Client: The target is a phosphoesterase from Vallitalea: MKILVISDTHGNLRNVIKVIKDTKDIDRIIHLGDYERDVEELEIISNVPIDFVPGNCDFNSYAPREKILDFYGLKIFITHGHYYDVKWEYDTILKAAKQKKVDLVLFGHTHVSLVENIDDITIINPGSISLPRDGKGCSFGILEIENNGKFHITIKKMEKKQKNY

The starting antibody Fv is: VH: QVQLVQSGAEVKKPGASVKVSCKAFGYTFIGFNIHWVRQAPGQGLEWVGWINAYTGNTNYAQKFQGRVTMTRDTSISTAYMELSRLRSDDTAVYYCARSGPDDDSEPSMAYWGQGTMVTVSS VL: DIQMTQSPSSVSASVGDRVTIACRASQSISDALNWYQQRPGKAPQLLIYAADDLYSGVPSRFSGSGSGTDFTLTINSLQPEDFATYYCQQYLTKHLTFGGGTKLEIK

Modelled complex:
């Protein structure tokens, strides 16, 4: 199973549309918020299921604030991250992940890509595909899950355009 | 329209405690942190701490660790700050403030309450 | 904690002047800096976040610059309502700190 993991599109889908066209065999999309309304457009363009959560900029959302997904026994906690103060620390989101007994955490909000393994939990931020804040360009994740629940995560960068931070 | 309405002025003796409330209007309360900032008469701003309205987790400035307790009641959209073992140098206006709405402005204090004067005198 | 030092502590200026206020961090804070305005008897108001981003509704005569340890707030063409105290505040760490303030007075 191949999952496109994106966050923080902020009304700009140019890069997402390119990634969808250029990436073979995407089975699902996970959108981690900001903006939830971008998912509506992606649903029209893509032909795959989309799991999503609202971000801090998604006012008046009725969508679940966070979800636990299960693919082949791999348990994945998805949240935008703003509820867990992820701009400053990961202790709170890791505590939540341990209580939920998940294997993976996918979050956004910071616009900074991250993959770290802590206490048998992998935390993953795909970065922003539209508005990166780490000086490393627009980014997204490719999460591959085998039928036995083994996984591999790759953070990919888009071709750099002139961008002043 | 985001609005934060604080409880009224308090006069306390040294050694007492004070609890200031901050009622939120016009937004989803659990979506944003609430900061507490104080200002002694004629002095600058001093950050006291913040509470995460969703989790209830707190983060206090070192100076107030052990004397301050921040809580919230999500059913009435209200945050509280309690300061114990009051001293005369705790005399200040105490403000609550909500974080900003955007990803970049979230670490800021974008909306402020009207302030609560706490006077500590013997 | 990260110490924030503002200079000058006060400045006198006339309407129409250009004013620059400095803020210095005790260590690098990248662009993790906010600016606030406080008029007498009022709560503070956010002016600038992330060192140089203007908050919604703030007049374009206000601008911020800097990164690392040295930051400036600039007011072009000073207006009567700009006579206030200005504070910087860092958020690099979760222990937030304010500068001591700069009072802007009418000459």
């Amino acid at each position: 199973m191949k999952i496109l993991v994106i966050s923080d599109t902020h009304g700009n889908l140019r890069n997402v549309i390119k990634v969808i066209k250029d990436t073979k065999d995407i089975d699902r999309i996970i959108h981690l918020g900001d903006y939830e309304r971008d998912v509506e457009e992606l649903e029209i363009i893509s032909n795959v299921p989309i799991d999503f959560v609202p971000g801090n900029c998604d006012f008046n959302s009725y969508a679940p604030r966070e979800k636990i997904l299960d693919f082949y026994g791999l348990k994945i906690f998805i949240t935008h991250g703003h509820y867990y103060d992820v701009k400053w620390e990961y202790d709170t989101i890791l505590k939540a992940a341990k209580q939920k007994k998940v294997d993976l955490v996918l979050f956004g909000h910071t616009h900074v890509s991250l993959v770290e393994n802590i206490d048998d939990i992998t935390i993953i931020n795909p970065g922003s595909i539209s508005l990166p804040r780490d000086g490393k360009g627009c980014s997204f994740g490719i999460l591959e899950i085998e039928n036995n629940g083994k996984f591999h995560i790759t953070i990919k960068k888009m071709e750099k355009k002139q961008k002043n931070y | 329209q985001v609005q934060l309405v604080q409880s009224g002025a308090e006069v306390k003796k040294p050694g007492a405690s004070v609890k200031v409330s901050c009622k939120a209007f016009g937004y989803t309360f659990i979506g944003f942190n609430i900061h507490w900032v104080r200002q002694a008469p004629g002095q600058g701003l001093e950050w006291v701490g913040w509470i995460n309205a969703y989790t209830g987790n707190t983060n206090y400035a070192q100076k107030f660790q052990g004397r301050v307790t921040m809580t919230r009641d999500t059913s009435i959209s209200t945050a509280y700050m309690e300061l114990s073992r009051l001293r005369s140098d705790d005399t200040a206006v105490y403000y609550c403030a909500r974080s900003g709405p955007d990803d970049d402005s979230e670490p800021s204090m974008a909306y402020w309450g009207q302030g609560t004067m706490v006077t500590v005198s013997s | 904690d990260i110490q924030m030092t503002q200079s000058p502590s006060s400045v006198s200026a006339s309407v129409g002047d250009r004013v620059t206020i400095a803020c210095r961090a005790s260590q690098s804070i990248s662009d993790a800096l906010n600016w606030y305005q406080q008029r007498p008897g009022k709560a503070p108001q956010l002016l600038i976040y992330a060192a140089d981003d203007l908050y919604s509704g703030v007049p374009s005569r206000f601008s911020g610059s800097g990164s690392g340890t040295d930051f400036t707030l600039t007011i072009n063409s000073l207006q009567p309502e700009d006579f206030a105290t200005y504070y910087c505040q860092q958020y690099l760490t979760k222990h937030l700190t304010f500068g001591g303030g700069t009072k802007l007075e009418i000459k």

Consultant: Every structure and effect on binding here is computed rather than measured, reflecting how a structure prediction model judges the interface.

Client: Numbering each chain sequentially, what does heavy-chain Asp103Asn/Glu106Leu do?

Consultant: Both sit in CDR-H3. Asp103 hydrogen-bonds to target His10, Asn56, His109 and His111, close to the like charges of target Asp8 and Asp34. Glu106 also hydrogen-bonds to target His109. The mutant is predicted to bind worse. It has no reliable pose, so lost hydrogen bonding is only a plausible cause.

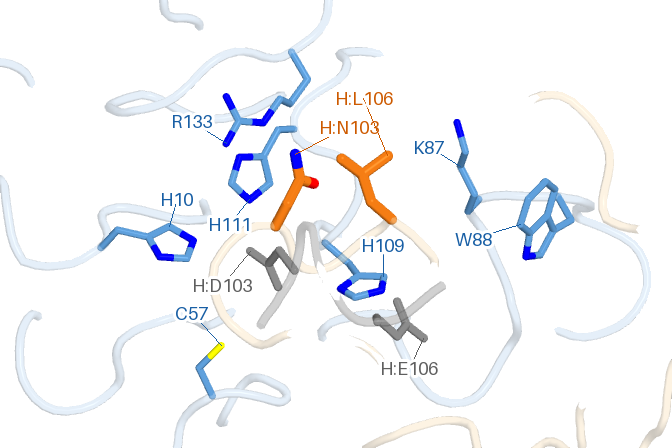
Heavy-chain Asp103Asn/Glu106Leu near target His10, His109 and His111, with old side chains gray, new ones orange and target residues blue. Here and below, any dashes link polar atoms that lie close in one sampled model; the description keeps to bonds found in a majority of the models.

Client: What about heavy-chain Pro107Ile with light-chain Lys94Leu?

Consultant: Pro107 in CDR-H3 and Lys94 in CDR-L3 both rest against target Trp88, and the lysine forms a salt bridge with target Glu89. The pair is predicted to weaken binding. Neither new residue can be placed with confidence, though leucine's inability to form that bridge may contribute.

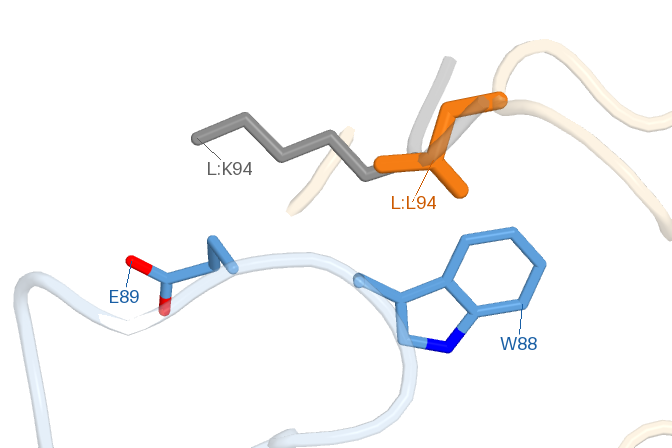
Light-chain Lys94Leu beside target Trp88 and Glu89.

Client: And heavy-chain Gly31Asp?

Consultant: This CDR-H1 glycine only grazes target His82 and Tyr83. The mutant is predicted to bind better and becomes the parent sequence. Aspartate makes a salt bridge with target Arg65 and a hydrogen bond to target Tyr83, while heavy-chain Phe32 gains contact with target Phe59. The carboxylate probably helps by reaching polar partners that glycine, lacking a side chain, leaves unused.

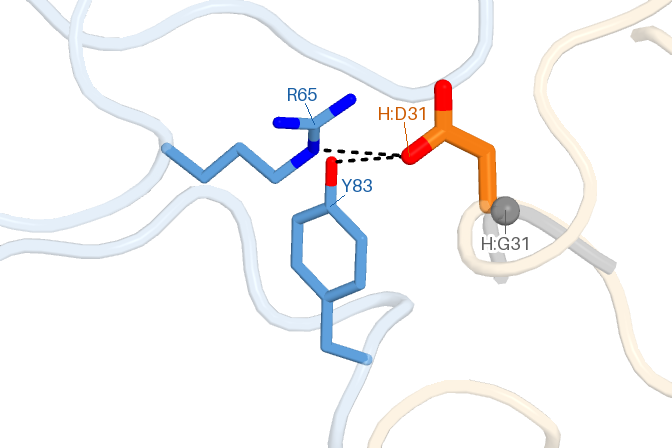
Heavy-chain Gly31Asp with target Arg65 and Tyr83.

Client: How does light-chain Asp52Ser fare?

Consultant: Asp52, in CDR-L2, has no lasting contact with the target. Predicted binding is about the same, so the parent sequence stays. Serine finds no partner either, suggesting that this position lies outside the interface.

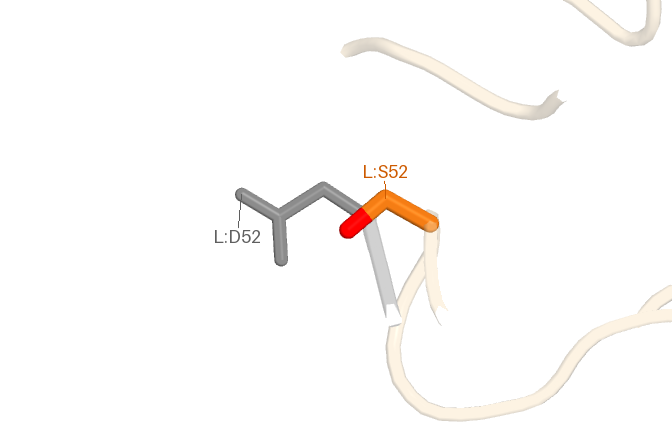
Light-chain Asp52Ser, with no target residue near enough to draw.

Client: What happens with heavy-chain Thr28Gln and light-chain Thr93Trp?

Consultant: Thr28 in CDR-H1 brushes target Asn60 and Arg65, and Thr93 in CDR-L3 brushes target Trp88. This mutant is predicted to bind far worse. No dependable pose emerges, and those faint original contacts don't explain the drop. The bulky tryptophan might crowd the interface, but neither substitution is isolated.

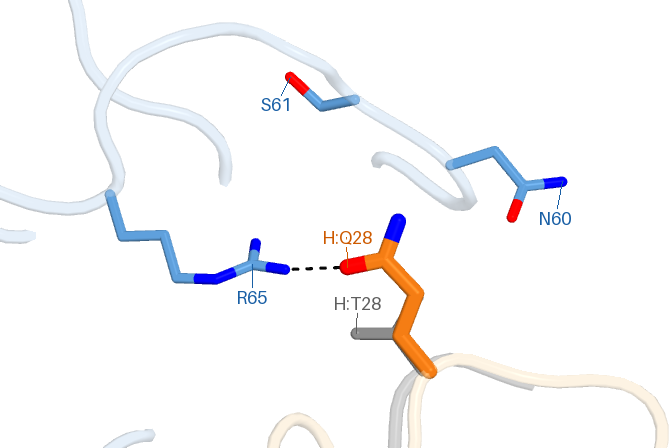
Heavy-chain Thr28Gln near target Asn60, Ser61 and Arg65.

Client: And light-chain Lys94Ala?

Consultant: The lysine lies against target Trp88 and pairs with target Glu89. The substitution is predicted to weaken binding. Alanine still touches the tryptophan but has no charge to offer the glutamate, which suggests that the salt bridge matters. That also fits the earlier mutant with leucine here.

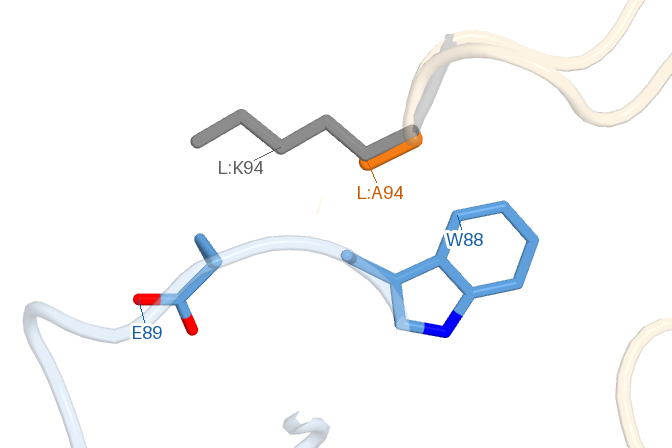
Light-chain Lys94Ala beside target Trp88 and Glu89.

Client: What does heavy-chain Tyr54Arg/Thr55Trp do?

Consultant: In CDR-H2, Tyr54 hydrogen-bonds to target Glu66 and leans on target Tyr83, while Thr55 contacts target Tyr84. Binding is predicted to be far weaker. The new geometry is uncertain. Arginine could be repelled by nearby target Arg65, and tryptophan could be too large for the threonine's place.

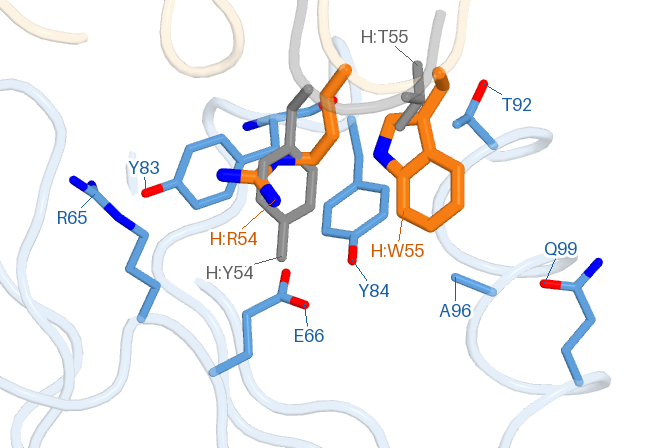
Heavy-chain Tyr54Arg/Thr55Trp among target Arg65, Glu66, Tyr83 and Tyr84.

Client: How about heavy-chain Ile30Leu/Asp104His?

Consultant: Ile30 in CDR-H1 sits against target Arg65, and Asp104 in CDR-H3 forms a salt bridge with target Arg133. Predicted binding is essentially unchanged, and the pair is not kept. Leucine only skims target Arg65 and Tyr83, and histidine has no stable partner. Both original contacts may therefore be dispensable: a modelled salt bridge need not contribute much.

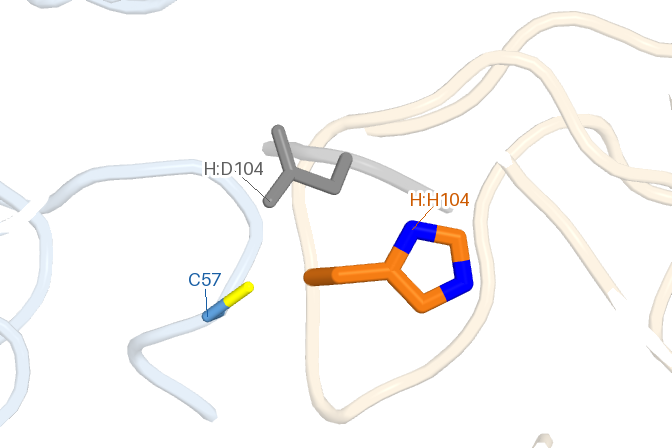
Heavy-chain Asp104His near target Cys57, with the old binder overlaid on the new pose.

Client: And heavy-chain Phe32His?

Consultant: This CDR-H1 phenylalanine lies against target Phe59. The mutant is predicted to bind about as well as the parent sequence, which stays. The more polar histidine gives up that contact and merely grazes target Asn56, so the aromatic pairing seems to add little.

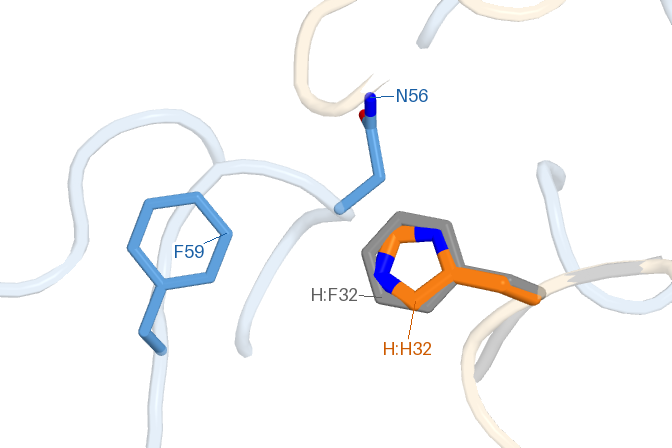
Heavy-chain Phe32His with target Asn56 and Phe59.

Client: What comes of heavy-chain Asp102Ile/Pro107Ile?

Consultant: Within CDR-H3, Asp102 lightly touches target Asn56 and Cys57, and Pro107 rests on target Trp88. The pair is predicted to bind worse. Yet Ile107 keeps that contact, and the Ile102 backbone hydrogen-bonds to target Asn56. Heavy-chain Asp103 and Asp104 even gain salt bridges to target Arg133 and Lys87, respectively. The contacts don't account for the loss; two branched side chains might strain the loop.

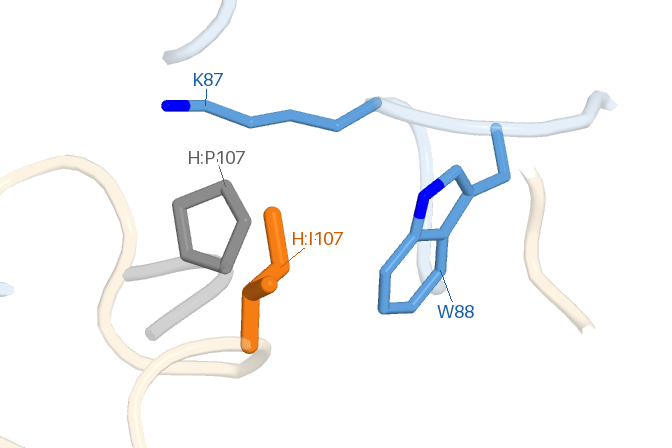
Heavy-chain Pro107Ile beside target Lys87 and Trp88.

Client: What about heavy-chain Tyr54Met/Asp103Thr?

Consultant: Tyr54 engages target Glu66 and Tyr83, while Asp103 bonds to the target's histidine cluster and Asn56. These substitutions are predicted to weaken binding. Methionine retains contact with target Tyr83 but loses the hydrogen bond, and threonine makes only a backbone hydrogen bond to target His10. Heavy-chain Ile30 also leaves target Arg65. The losses probably outweigh new contacts elsewhere in CDR-H3, though neither substitution can be blamed alone.

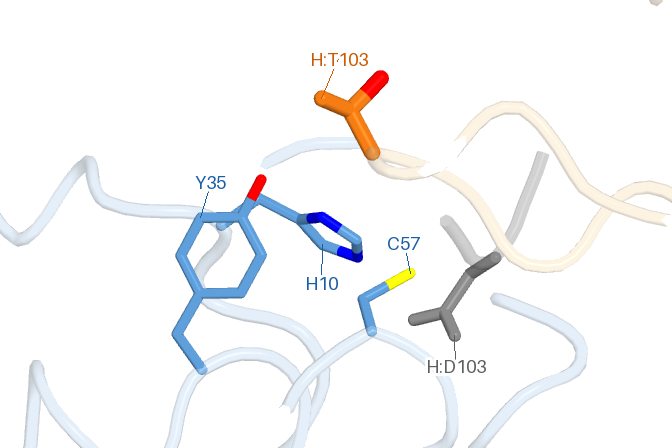
Heavy-chain Asp103Thr near target His10, Tyr35 and Cys57, with the old binder overlaid on the new pose.

Client: And heavy-chain Pro107Gly with light-chain Leu96Phe?

Consultant: Pro107 contacts target Trp88, whereas Leu96 in CDR-L3 has no consistent target contact. The mutant is predicted to bind far better, and both substitutions enter the parent sequence. Phe96 now presses against target Trp88, which Gly107 hardly reaches, and heavy-chain Tyr54 gains packing against target Arg65 and Tyr84. Glycine may make room for an aromatic partner to the tryptophan, room that isoleucine would not provide, but the credit belongs to the pair.

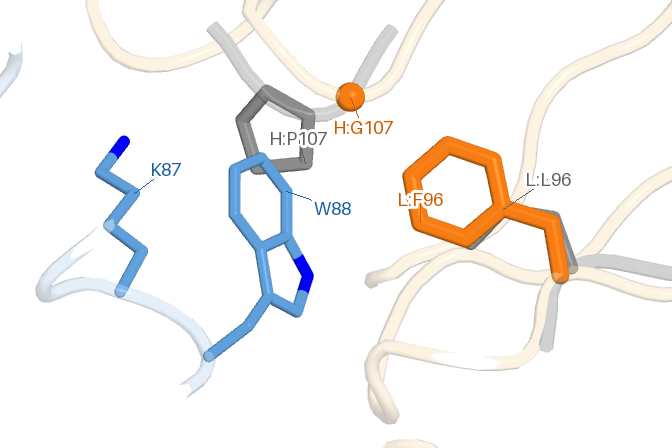
Heavy-chain Pro107Gly and light-chain Leu96Phe with target Lys87 and Trp88.

Client: How does heavy-chain Asn57Thr with light-chain Ala32Asp compare?

Consultant: Asn57 in CDR-H2 skims target Thr92 and Lys95, and Ala32 in CDR-L1 has no regular partner. The pair is predicted to strengthen binding and is carried forward. Thr57 only brushes target Thr92, but Asp32 forms a salt bridge with target Lys87. That lysine also gains contact with light-chain Tyr91, while giving up its bridge to heavy-chain Glu106 and its bond to the heavy-chain Asp103 backbone. The new charge pairing is a plausible cause, although the substitutions are not separated.

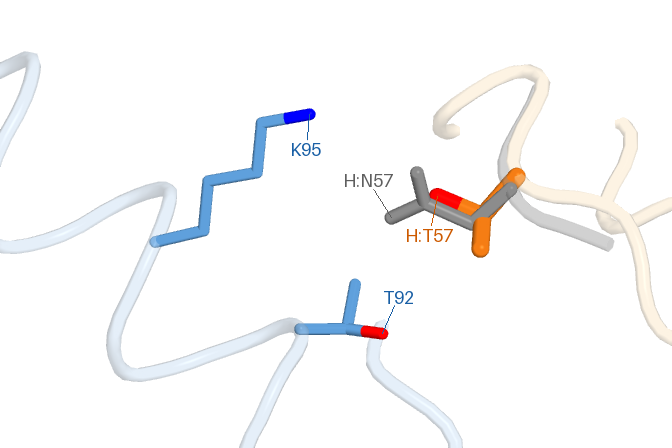
Heavy-chain Asn57Thr near target Thr92 and Lys95.

Client: What does heavy-chain Tyr54Arg/Glu106Gln do?

Consultant: Tyr54 now nestles among target Arg65, Glu66, Tyr83 and Tyr84. Glu106 lies against target Lys87 and Trp88 and hydrogen-bonds to target His109. The mutant is predicted to bind far worse. Glutamine preserves that hydrogen bond, but arginine keeps only the packing with target Tyr83 and brings positive charge close to target Arg65. Heavy-chain Ile30, Asp31 and Asp103 lose contacts too. Repulsion and lost aromatic packing would fit both Arg54 mutants, though each carries another substitution.

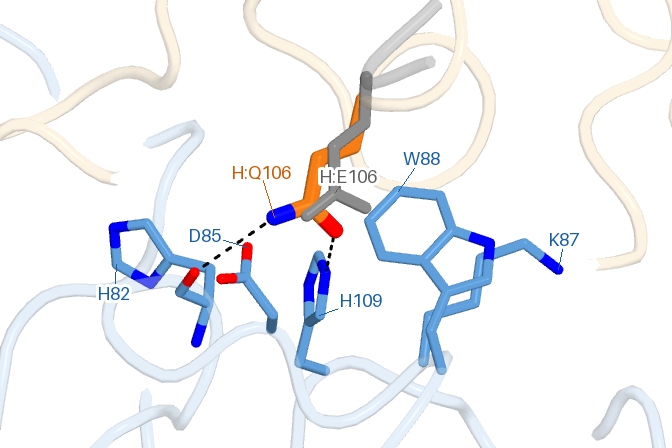
Heavy-chain Glu106Gln among target His82, Lys87, Trp88 and His109.

Client: And heavy-chain Glu106Pro with light-chain Leu92Lys?

Consultant: Glu106 has the contacts just described, and Leu92 in CDR-L3 grazes target Trp88. This pair is predicted to weaken binding. Lys92 remains peripheral, while proline stays against target Lys87 and Trp88 but loses target His109. The bridge from heavy-chain Asp103 to target Arg133 also goes. The missing hydrogen bond or proline's constrained backbone may be responsible, and the added positive charge cannot be excluded.

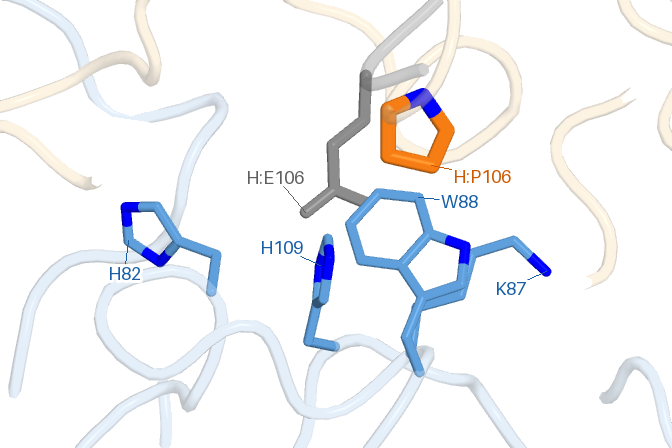
Heavy-chain Glu106Pro with target Lys87, Trp88 and His109.

Client: What about heavy-chain Asp102Glu/Asp103Leu?

Consultant: Asp102 just reaches target Asn56. Asp103 hydrogen-bonds to target Asn56, His109 and His111 and pairs with target Arg133. Predicted binding is about the same, so the parent sequence stands. Glu102 remains marginal, while Leu103 settles against target Lys87, His109, Thr110 and Arg133. New packing, plus relief from repulsion by target Asp8 and Asp34, may offset the lost polar bonds.

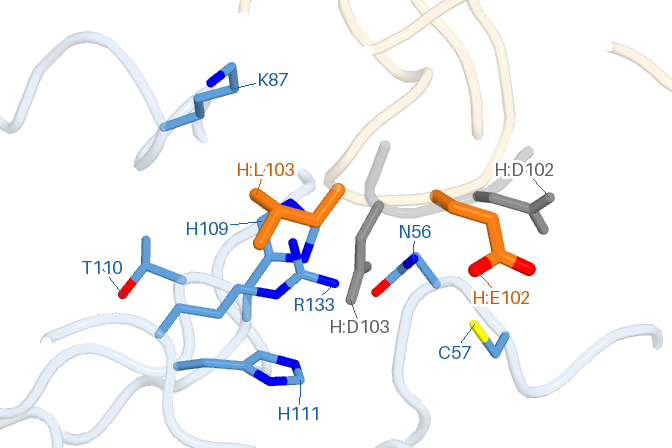
Heavy-chain Asp102Glu/Asp103Leu among target Asn56, Lys87, His109 and Arg133.

Client: Which design ranks best overall?

Consultant: The one combining heavy-chain Gly31Asp/Asn57Thr/Pro107Gly with light-chain Ala32Asp/Leu96Phe. It is predicted to bind far better than the start, with a confidently modelled interface.

Its sequence is: VH: QVQLVQSGAEVKKPGASVKVSCKAFGYTFIDFNIHWVRQAPGQGLEWVGWINAYTGTTNYAQKFQGRVTMTRDTSISTAYMELSRLRSDDTAVYYCARSGPDDDSEGSMAYWGQGTMVTVSS VL: DIQMTQSPSSVSASVGDRVTIACRASQSISDDLNWYQQRPGKAPQLLIYAADDLYSGVPSRFSGSGSGTDFTLTINSLQPEDFATYYCQQYLTKHFTFGGGTKLEIK

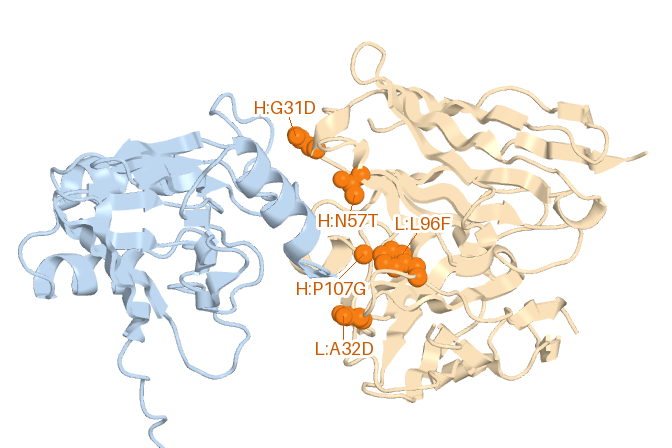
The whole final complex, with the target pale blue, the binder pale orange and side chains that differ from the start as orange spheres.

Client: What does this target want from a binder?

Consultant: The predictions favor aromatic packing against target Trp88, supplied by light-chain Phe96 in combination with a small heavy-chain Gly107. They also favor complementary charges: heavy-chain Asp31 for target Arg65, light-chain Lys94 for target Glu89 and, with less direct support, light-chain Asp32 for target Lys87.

They favor keeping heavy-chain Tyr54, whose ring and hydroxyl suit target Tyr83 and Glu66, and heavy-chain Glu106 beside target His109, although both are only ever replaced in pairs. Heavy-chain Asn33, Trp50 and Asn52 surround target Asp85, but no mutant probes them. Heavy-chain positions 30, 32 and 104 look more tolerant, and position 103 accepts leucine alongside Glu102.

The changes to avoid, on these predictions, are removing the charge at light-chain 94 and, judging from paired substitutions, arginine at heavy-chain 54, isoleucine at heavy-chain 107, and tryptophan at heavy-chain 55 or light-chain 93.